Nanobody design against a Desulfolutivibrio Fido domain

A tryptophan on a helix was the landmark of this site, with arginines, a lysine and several nonpolar side chains around it. The target was a Fido domain-containing protein from Desulfolutivibrio, and the binder was a 125-residue nanobody. Every structure and binding outcome here was computed, and none was measured.

Target: MDTPFECVTLAEIVEANRRLITRFGGRHALMQPGSLEHALARVHGVIPGDPDLPTTTAKAAFLCLRLAQGHFFFDGNKRTAFWTCKATLHLNGFNLSLDTGDVVGRMVSMALKEMDVAAVECWLLTGLTRR

Starting nanobody: EVQLVESGGGLVQPGGSLRLSCAASGFRRFFINGAWFRQAPGKEREGVSGINDDGSSTYYADSVKGRFTISSDNAKNTVYLQMNSLRPEDTAVYYCARDDLGGAYLYLESNFDYWGKGTLVTVSS

Co-folded model of the target and the binder:
């Protein structure tokens, strides 16, 4: 039986960035609030777009990629992106276990525009289990 | 609101054992890391043990190695500390700490944003 997609809210993502900045340094500032709102509207199906996001993992991959490369925040975009992805998957009944060194490398690849949504989704699936 | 509740503390004789539990409630997200800290009277709070989300990485303070074992049950969102061969110097308030941001150092207080109120462990004859 399918359950509705659950996602972390805009407020939770912004607060996660603040907490990550406090811990790791940098400046906490939401530079592109409209872009973040747009990404959230895409995964909630409020607006259409390319690529299609048919699965929970595709939606999480899309958020991860957009936050990592989109410069939505002044600092902490990669860390915020991964947090958002993992937290959203958890809300949908998944656990994500990935090697820390691999995560660092993949987040850099996303920020450098070396991965698309399909590639990110495939990567997430390698560490995904049901809770 | 996130709440961490420690249990399992109490009075025990030297050489005895206790098992501490830390249950999380009100949390709609996940925790990555869990840890136990302790504070003896007149001393700074210190890291005792820590564990990451899949159990592949653990930390133990030198003073407890071989006597204490940390474990977790992610289905119950609970972290445990098995304390064996207890000594009077283990007397302290024990605090559970949890983190969802992925800090690398399981012994650093600054890597944990969520804390329990503590449970007293007294080791005395």
């Amino acid at each position: 039986m399918d359950t509705p997609f659950e996602c972390v809210t805009l407020a939770e993502i912004v607060e996660a960035n603040r907490r990550l900045i406090t811990r790791f340094g940098g400046r906490h500032a939401l530079m592109q609030p409209g872009s973040l709102e747009h990404a959230l509207a895409r995964v909630h199906g409020v607006i259409p777009g390319d690529p299609d996001l048919p699965t929970t993992t595709a939606k999480a991959a899309f958020l991860c990629l957009r936050l990592a490369q989109g410069h939505f925040f002044f600092d902490g975009n990669k860390r915020t992106a991964f947090w958002t992805c993992k937290a959203t998957l958890h809300l949908n009944g998944f656990n994500l276990s990935l090697d820390t060194g691999d995560v660092v490398g993949r987040m850099v690849s996303m920020a450098l525009k070396e991965m698309d949504v399909a590639a990110v989704e495939c990567w997430l699936l390698t560490g995904l289990t049901r809770r | 609101e996130v709440q961490l509740v420690e249990s399992g503390g109490g009075l025990v004789q030297p050489g005895g054992s206790l098992r501490l539990s830390c249950a999380a409630s009100g949390f709609r997200r996940f925790f990555i890391n869990g840890a136990w800290f302790r504070q003896a009277p007149g001393k700074e709070r210190e890291g005792v043990s820590g564990i990451n989300d899949d159990g592949s990485s653990t930390y133990y303070a030198d003073s407890v190695k071989g006597r204490f074992t940390i474990s977790s049950d992610n289905a119950k969102n609970t972290v445990y500390l098995q304390m064996n061969s207890l000594r009077p110097e283990d007397t302290a308030v024990y605090y559970c700490a949890r983190d969802d941001l992925g800090g690398a150092y399981l012994y650093l207080e600054s890597n944990f944003d969520y804390w329990g109120k503590g449970t007293l462990v007294t080791v005395s004859s």

Numbering is sequential along each chain and follows no antibody scheme. At the start, the nanobody's CDR1 loop lay against target Glu12, Trp83 and Lys86 to Leu91, CDR2 reached Lys86, and CDR3 faced Arg19 and Arg23. Each step made mutations in the best nanobody so far, the incumbent, which was replaced only when a variant outranked it.

1. D54G+D100T was, as I read the prediction, a loss for binding. In CDR3, Asp100 had formed a salt bridge with target Arg19. Threonine offered only hydrogen bonds, to Arg19 and, through backbone, to target Trp83. Position 54 in CDR2 was marginal before and after, but its neighbour Asp53 lost a salt bridge with target Lys86. Weaker charge pairing was the likely cost.

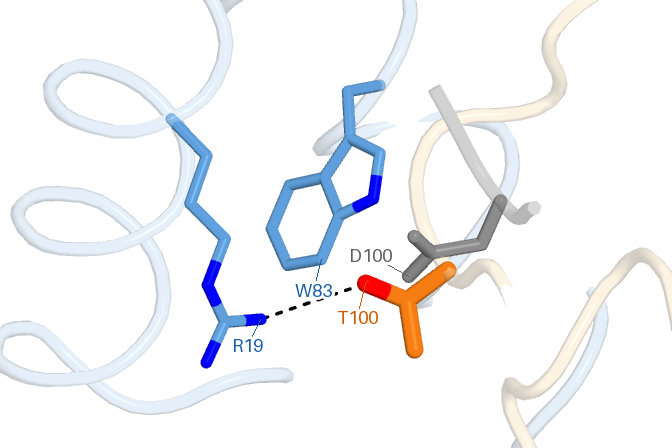
D100T beside target Arg19 and Trp83, with the old side chain gray, the new one orange and target residues blue. Only one of the repeated predictions is pictured each time, with dashes for its possible hydrogen bonds; only those that persist from model to model count as bonds in the text.

2. R29E+F31P+A104E would, on this prediction, make binding stronger. In CDR1, Arg29 had paired with target Glu12 but sat near the like charge of Arg19. Glu29 paired with target Arg131 instead and kept the backbone hydrogen bond to His90. Phe31 had lacked a steady contact, whereas Pro31 rested against target Lys86, Ala87 and His90, and binder Phe30 shifted toward target Val8, Glu12 and Leu91. Glu104 in CDR3 only grazed target Thr100. CDR1 seemed better seated, though no single mutation could be credited. This variant became the incumbent.

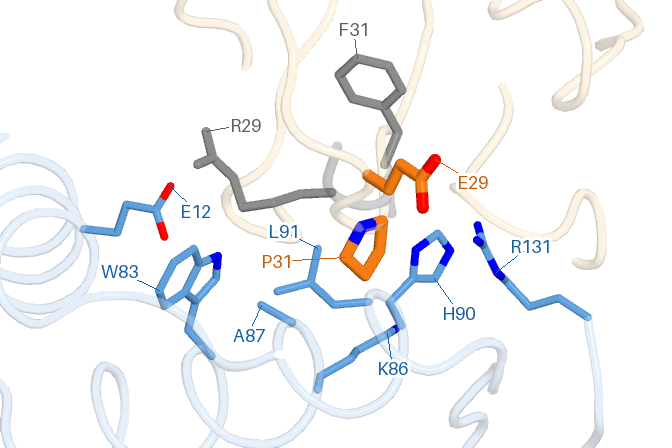
R29E and F31P with target Glu12, Trp83, Lys86, Ala87, His90, Leu91 and Arg131.

3. For R28L+D53E+F112L, the computed result was a large loss relative to the incumbent. The variant could not be placed reliably, so only the old contacts offered clues. Binder Arg28 had bridged to target Glu6 and Glu12 and hydrogen-bonded to the Cys7 backbone, which a leucine side chain cannot do. The longer Glu53 might also have upset the pairing with target Lys86, while Phe112 had been peripheral.

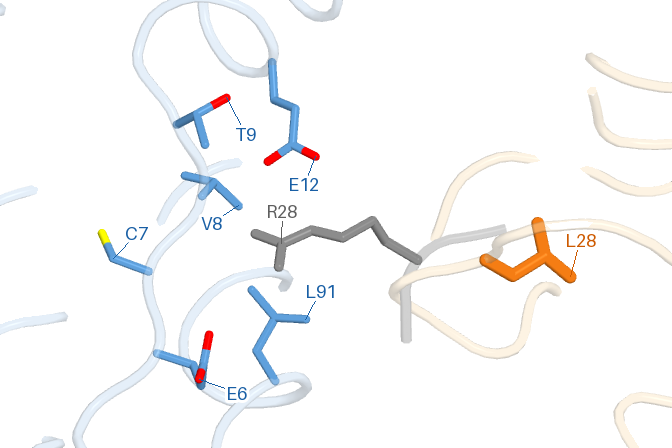
R28L laid onto the earlier pose, near target Glu6, Cys7, Glu12 and Leu91.

4. P31G+D113E looked to me like a heavy loss for predicted binding. Glycine gave up most of proline's contact with the target helix and probably loosened CDR1. In CDR3, Asp113 had paired with both target Arg19 and Arg23, but Glu113 held only Arg19. Keeping the charge did not preserve the geometry.

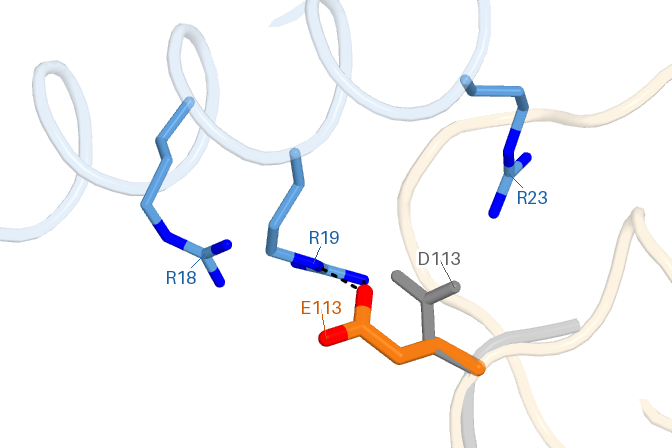
D113E with target Arg18, Arg19 and Arg23.

5. E29V+N111Y+Y114L would, by the model, make binding much weaker. Val29 lost both the salt bridge to target Arg131 and the backbone bond to His90. Leu114 failed to keep the tyrosine's contact with target Arg19. Tyr111 gained contact with target Arg23 and Phe24, where asparagine had only skimmed Arg23, but this apparently did not compensate.

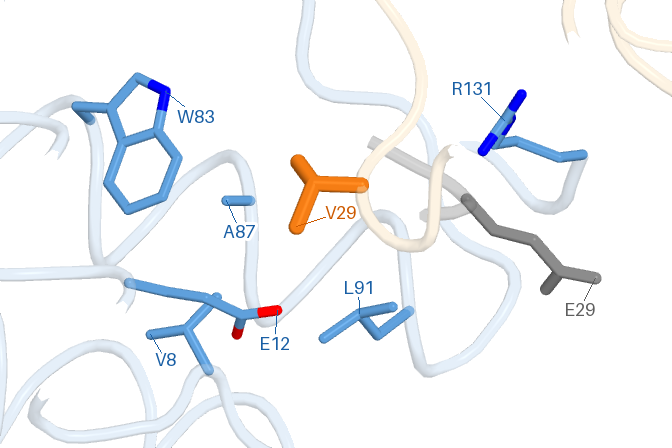
E29V among target Val8, Glu12, Trp83, Ala87, Leu91 and Arg131.

6. With D99S+S110M+Y114S, modelled binding fell far below the incumbent's. No dependable arrangement of the complex emerged. Binder Asp99 had paired with target Arg19 and Arg23, Ser110 had made a backbone hydrogen bond to Arg23, and Tyr114 had lain against Arg19. Removing a charge and a ring together plausibly undermined CDR3's hold on these arginines.

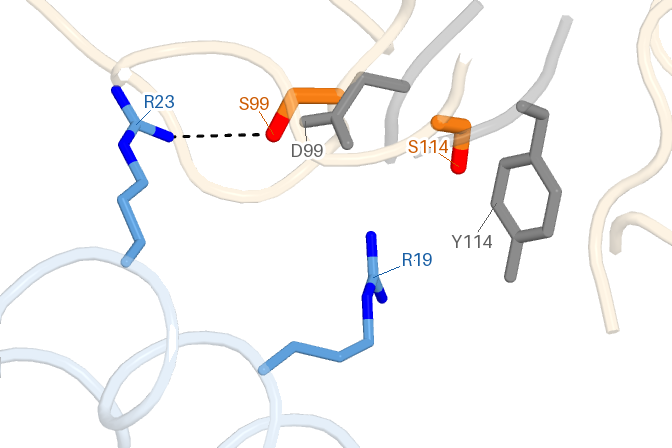
D99S and Y114S with target Arg19 and Arg23.

7. F30V+D99Y+N111E was, in my reading, a major predicted loss. Its position on the target was uncertain. Binder Phe30 had covered a largely nonpolar patch of target Val8, Trp83, Ala87 and Leu91, which valine was probably too small to span. Tyr99 also removed a charge facing the target arginines, and a new acid at the lightly engaged position 111 did not rescue the variant.

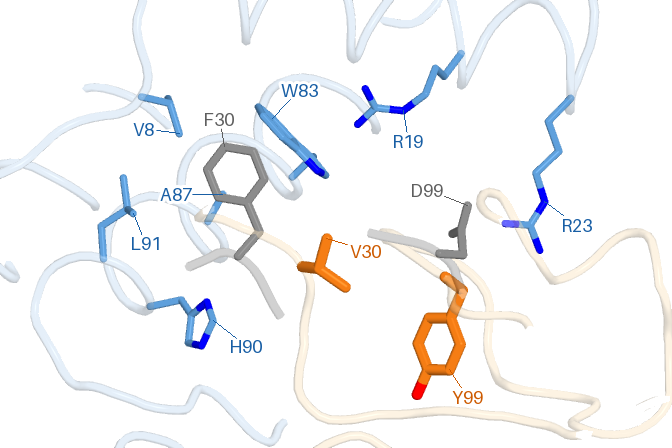
F30V and D99Y with target Val8, Arg19, Arg23, Trp83, Ala87, His90 and Leu91.

8. E29S+N111K would, as computed, weaken binding greatly. Ser29 kept the backbone bond to target His90 but lost the salt bridge with Arg131. Lys111 made a backbone bond to target Arg23, yet brought positive charge to an already positive patch. Binder Asp99 also let go of target Arg19, and Ser110 of Arg23. Both mutations plausibly worsened the charge match.

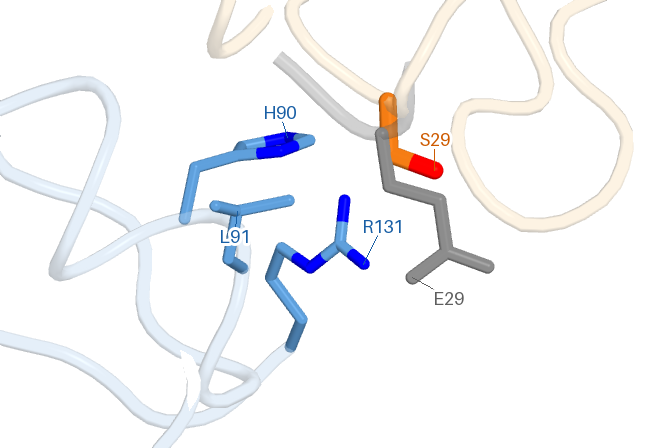
E29S with target His90, Leu91 and Arg131.

9. For P31F+E104D, the predicted result was a loss relative to the incumbent. Phe31 touched the same target residues as proline and added Trp83, while position 104 still only brushed target Thr100. Binder Asp99 lost its bridge to target Arg19. Extra contact thus brought no gain, perhaps because proline's rigidity mattered more than bulk.

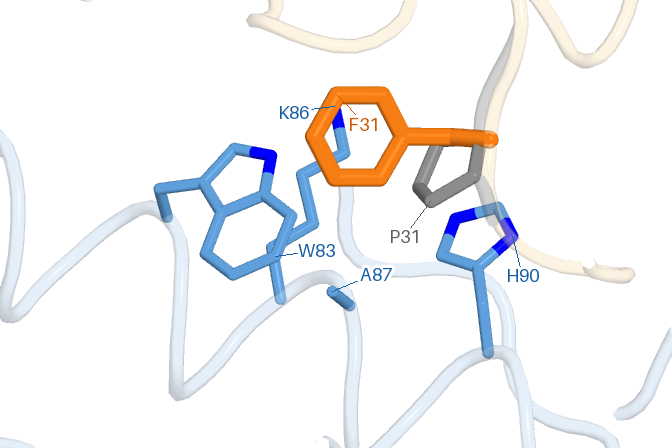
P31F with target Trp83, Lys86, Ala87 and His90.

10. P31V+N111R+Y114T came out, as I see it, as a severe loss for modelled binding. The prediction settled on no trustworthy complex. The variant had given up the proline against the target's Lys86 to His90 stretch and the ring against Arg19, and had put an arginine where Asn111 had been near target Arg23. Any of these could have contributed.

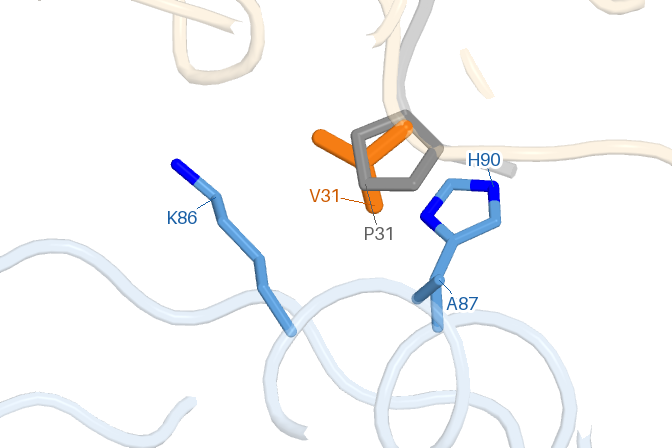
P31V with target Lys86, Ala87 and His90.

11. Y105E+F112Y would, on this prediction, strengthen binding. In CDR3, position 105 had no steady target contact before or after, and position 112 stayed at the fringe of target Arg23. Binder Glu104 gained a hydrogen bond to target Thr100, while the Asp99 link to Arg19 and the Ser110 link to Arg23 were lost, as in step 8. Those links therefore seemed dispensable, and the contacts did not readily explain the gain. Both mutations were carried forward.

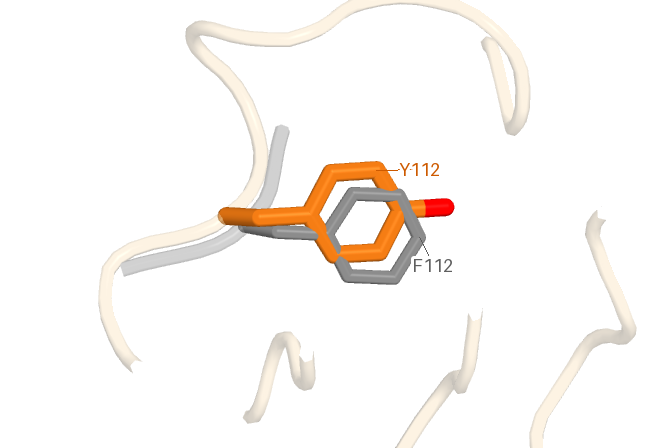
F112Y, with no target residue close enough to be drawn.

12. With I32W+L108E+Y114F, computed binding showed a gain over the incumbent. Neither position 32 in CDR1 nor 108 in CDR3 contacted the target steadily, before or after. Phe114 lay against target Arg19 as tyrosine had, suggesting that the hydroxyl was unnecessary. Loop shape or overall charge might have helped, but the contacts gave no explanation. This became the new incumbent.

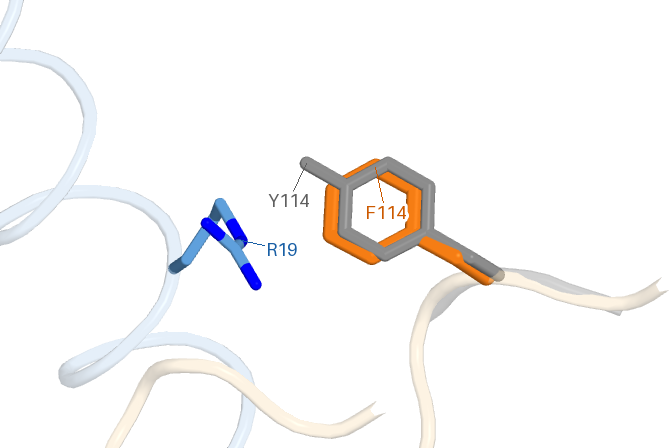
Y114F beside target Arg19.

13. F30I+N111S+F114I was, to my eye, a large loss for predicted binding. Ile30 kept target Trp83, Ala87 and Leu91 but no longer reached Val8 or Glu12. Ile114 scarcely met target Arg19, and Ser111 kept only the backbone bond to Arg23, against which Asn111 had by now also rested. Binder Leu101 lost target Trp83 as well. Branched side chains seemed poor substitutes for the broad rings.

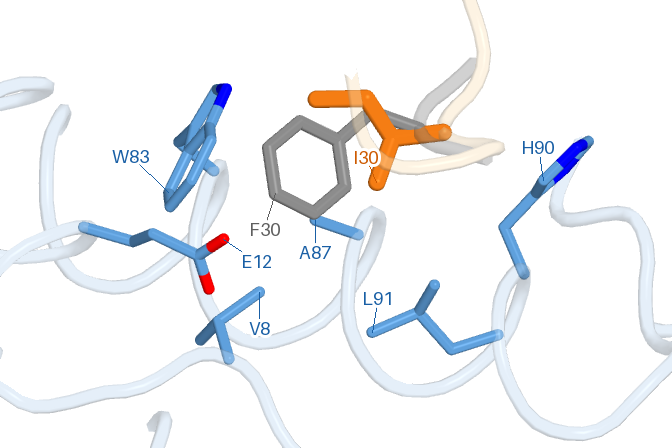
F30I among target Val8, Glu12, Trp83, Ala87, His90 and Leu91.

14. R28N+D100S would, according to the model, make binding far weaker. No convincing placement was found. Binder Arg28 had engaged target Cys7, Glu12 and Leu91, and Asp100 had engaged target Arg19 and Trp83. Short, neutral replacements could sustain neither the Glu12 nor the Arg19 salt bridge, a likely reason for the decline.

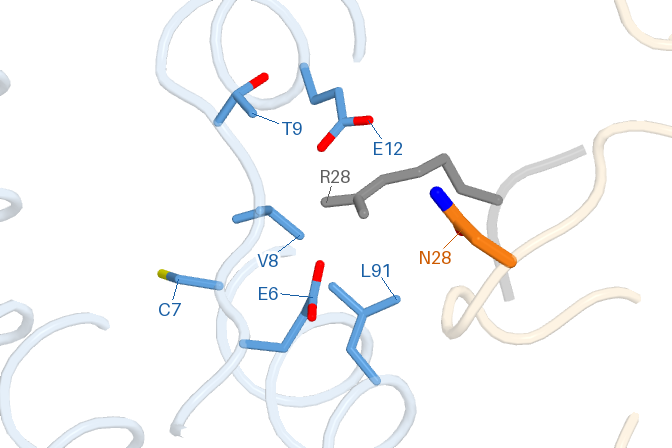
R28N laid onto the earlier pose, near target Glu6, Cys7, Glu12 and Leu91.

15. For P31F+E104D, now made in the newer incumbent, the predicted result was a large loss. This time Phe31 had no steady target contact, and neighbouring Trp32 met target Trp83 and Lys86 instead. Binder Glu29 lost its bond to target His90, and Phe30 left Val8. The shorter Asp104 lost glutamate's hydrogen bond to target Thr100. The pair cost more than in step 9, so its effect appeared to depend on the surrounding sequence.

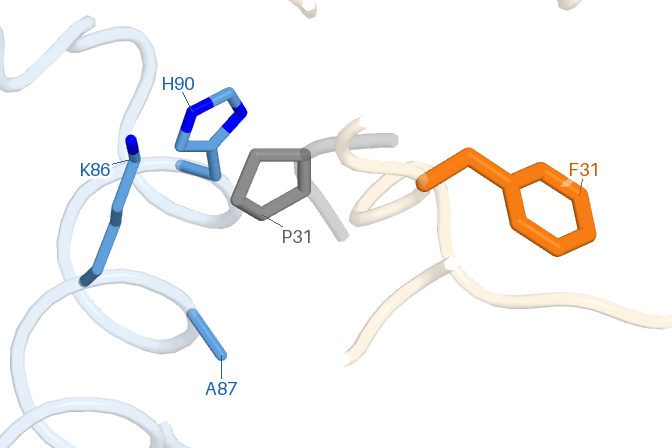
P31F with target Lys86, Ala87 and His90.

16. R28K+E29L+D100F was, as I read the model, a steep loss for binding. The variant had no well-defined position on the target. Leu29 and Phe100 removed the acids that had paired with target Arg131 and Arg19. Lys28 kept its charge but lacked the guanidinium group that probably helped arginine engage target Glu12 and Cys7 together, though its share of the loss was unknown.

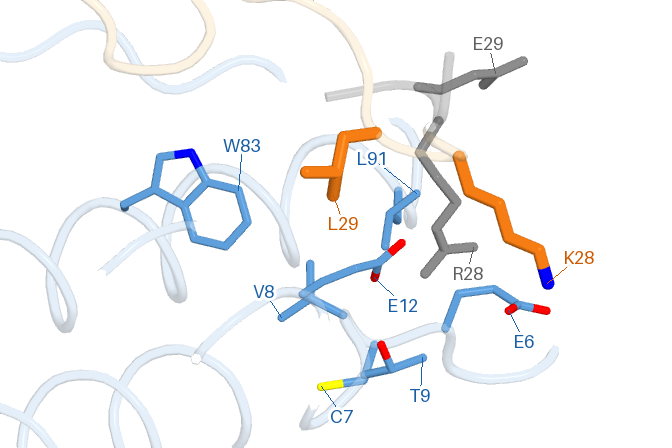
R28K and E29L with target Glu6, Cys7, Glu12, Trp83 and Leu91.

The best design overall was the incumbent from step 12, carrying R29E+F31P+A104E, Y105E+F112Y and I32W+L108E+Y114F. Its predicted binding ranked far above the start, and its interface was modelled with confidence.

Final nanobody: EVQLVESGGGLVQPGGSLRLSCAASGFREFPWNGAWFRQAPGKEREGVSGINDDGSSTYYADSVKGRFTISSDNAKNTVYLQMNSLRPEDTAVYYCARDDLGGEELYEESNYDFWGKGTLVTVSS

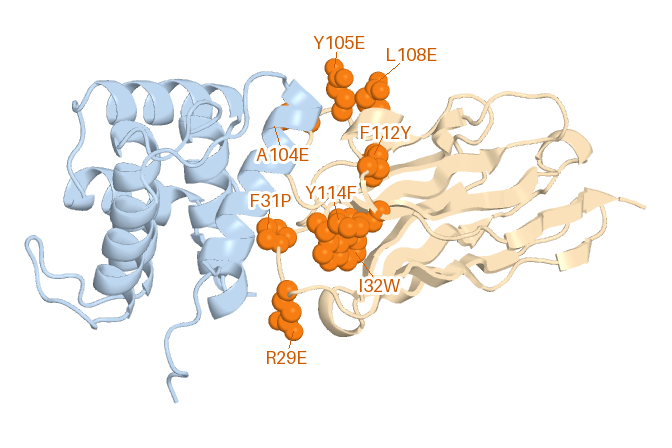
The whole final complex, with the target pale blue, the nanobody pale orange and the side chains that differ from the start as orange spheres.

What did this target want? Mutations always came in groups, so preferences at single positions remained inferences. In CDR1, the predictions favored Arg28 for target Glu12 and the Cys7 backbone, Glu29 for target Arg131, a broad aromatic at 30 over the target's Val8, Trp83, Ala87 and Leu91 patch, and a compact, rigid Pro31 against target Lys86, Ala87 and His90. In CDR2, the best design kept Asp53 paired with target Lys86 and Asp54 hydrogen-bonded to Ser97.

In CDR3, the predictions favored aspartates at 99, 100 and 113 facing target Arg19 and Arg23, Asn111 beside Arg23, an aromatic ring at 114 against Arg19, and an acid at 104 long enough to reach target Thr100. Binder Leu101, never varied, supplied nonpolar contact with target Ala16, Leu20 and Trp83. The predictions disfavored neutralizing the paired charges, adding positive charge near the target arginines, shrinking the rings at 30 and 114, replacing Pro31, and treating aspartate and glutamate as interchangeable.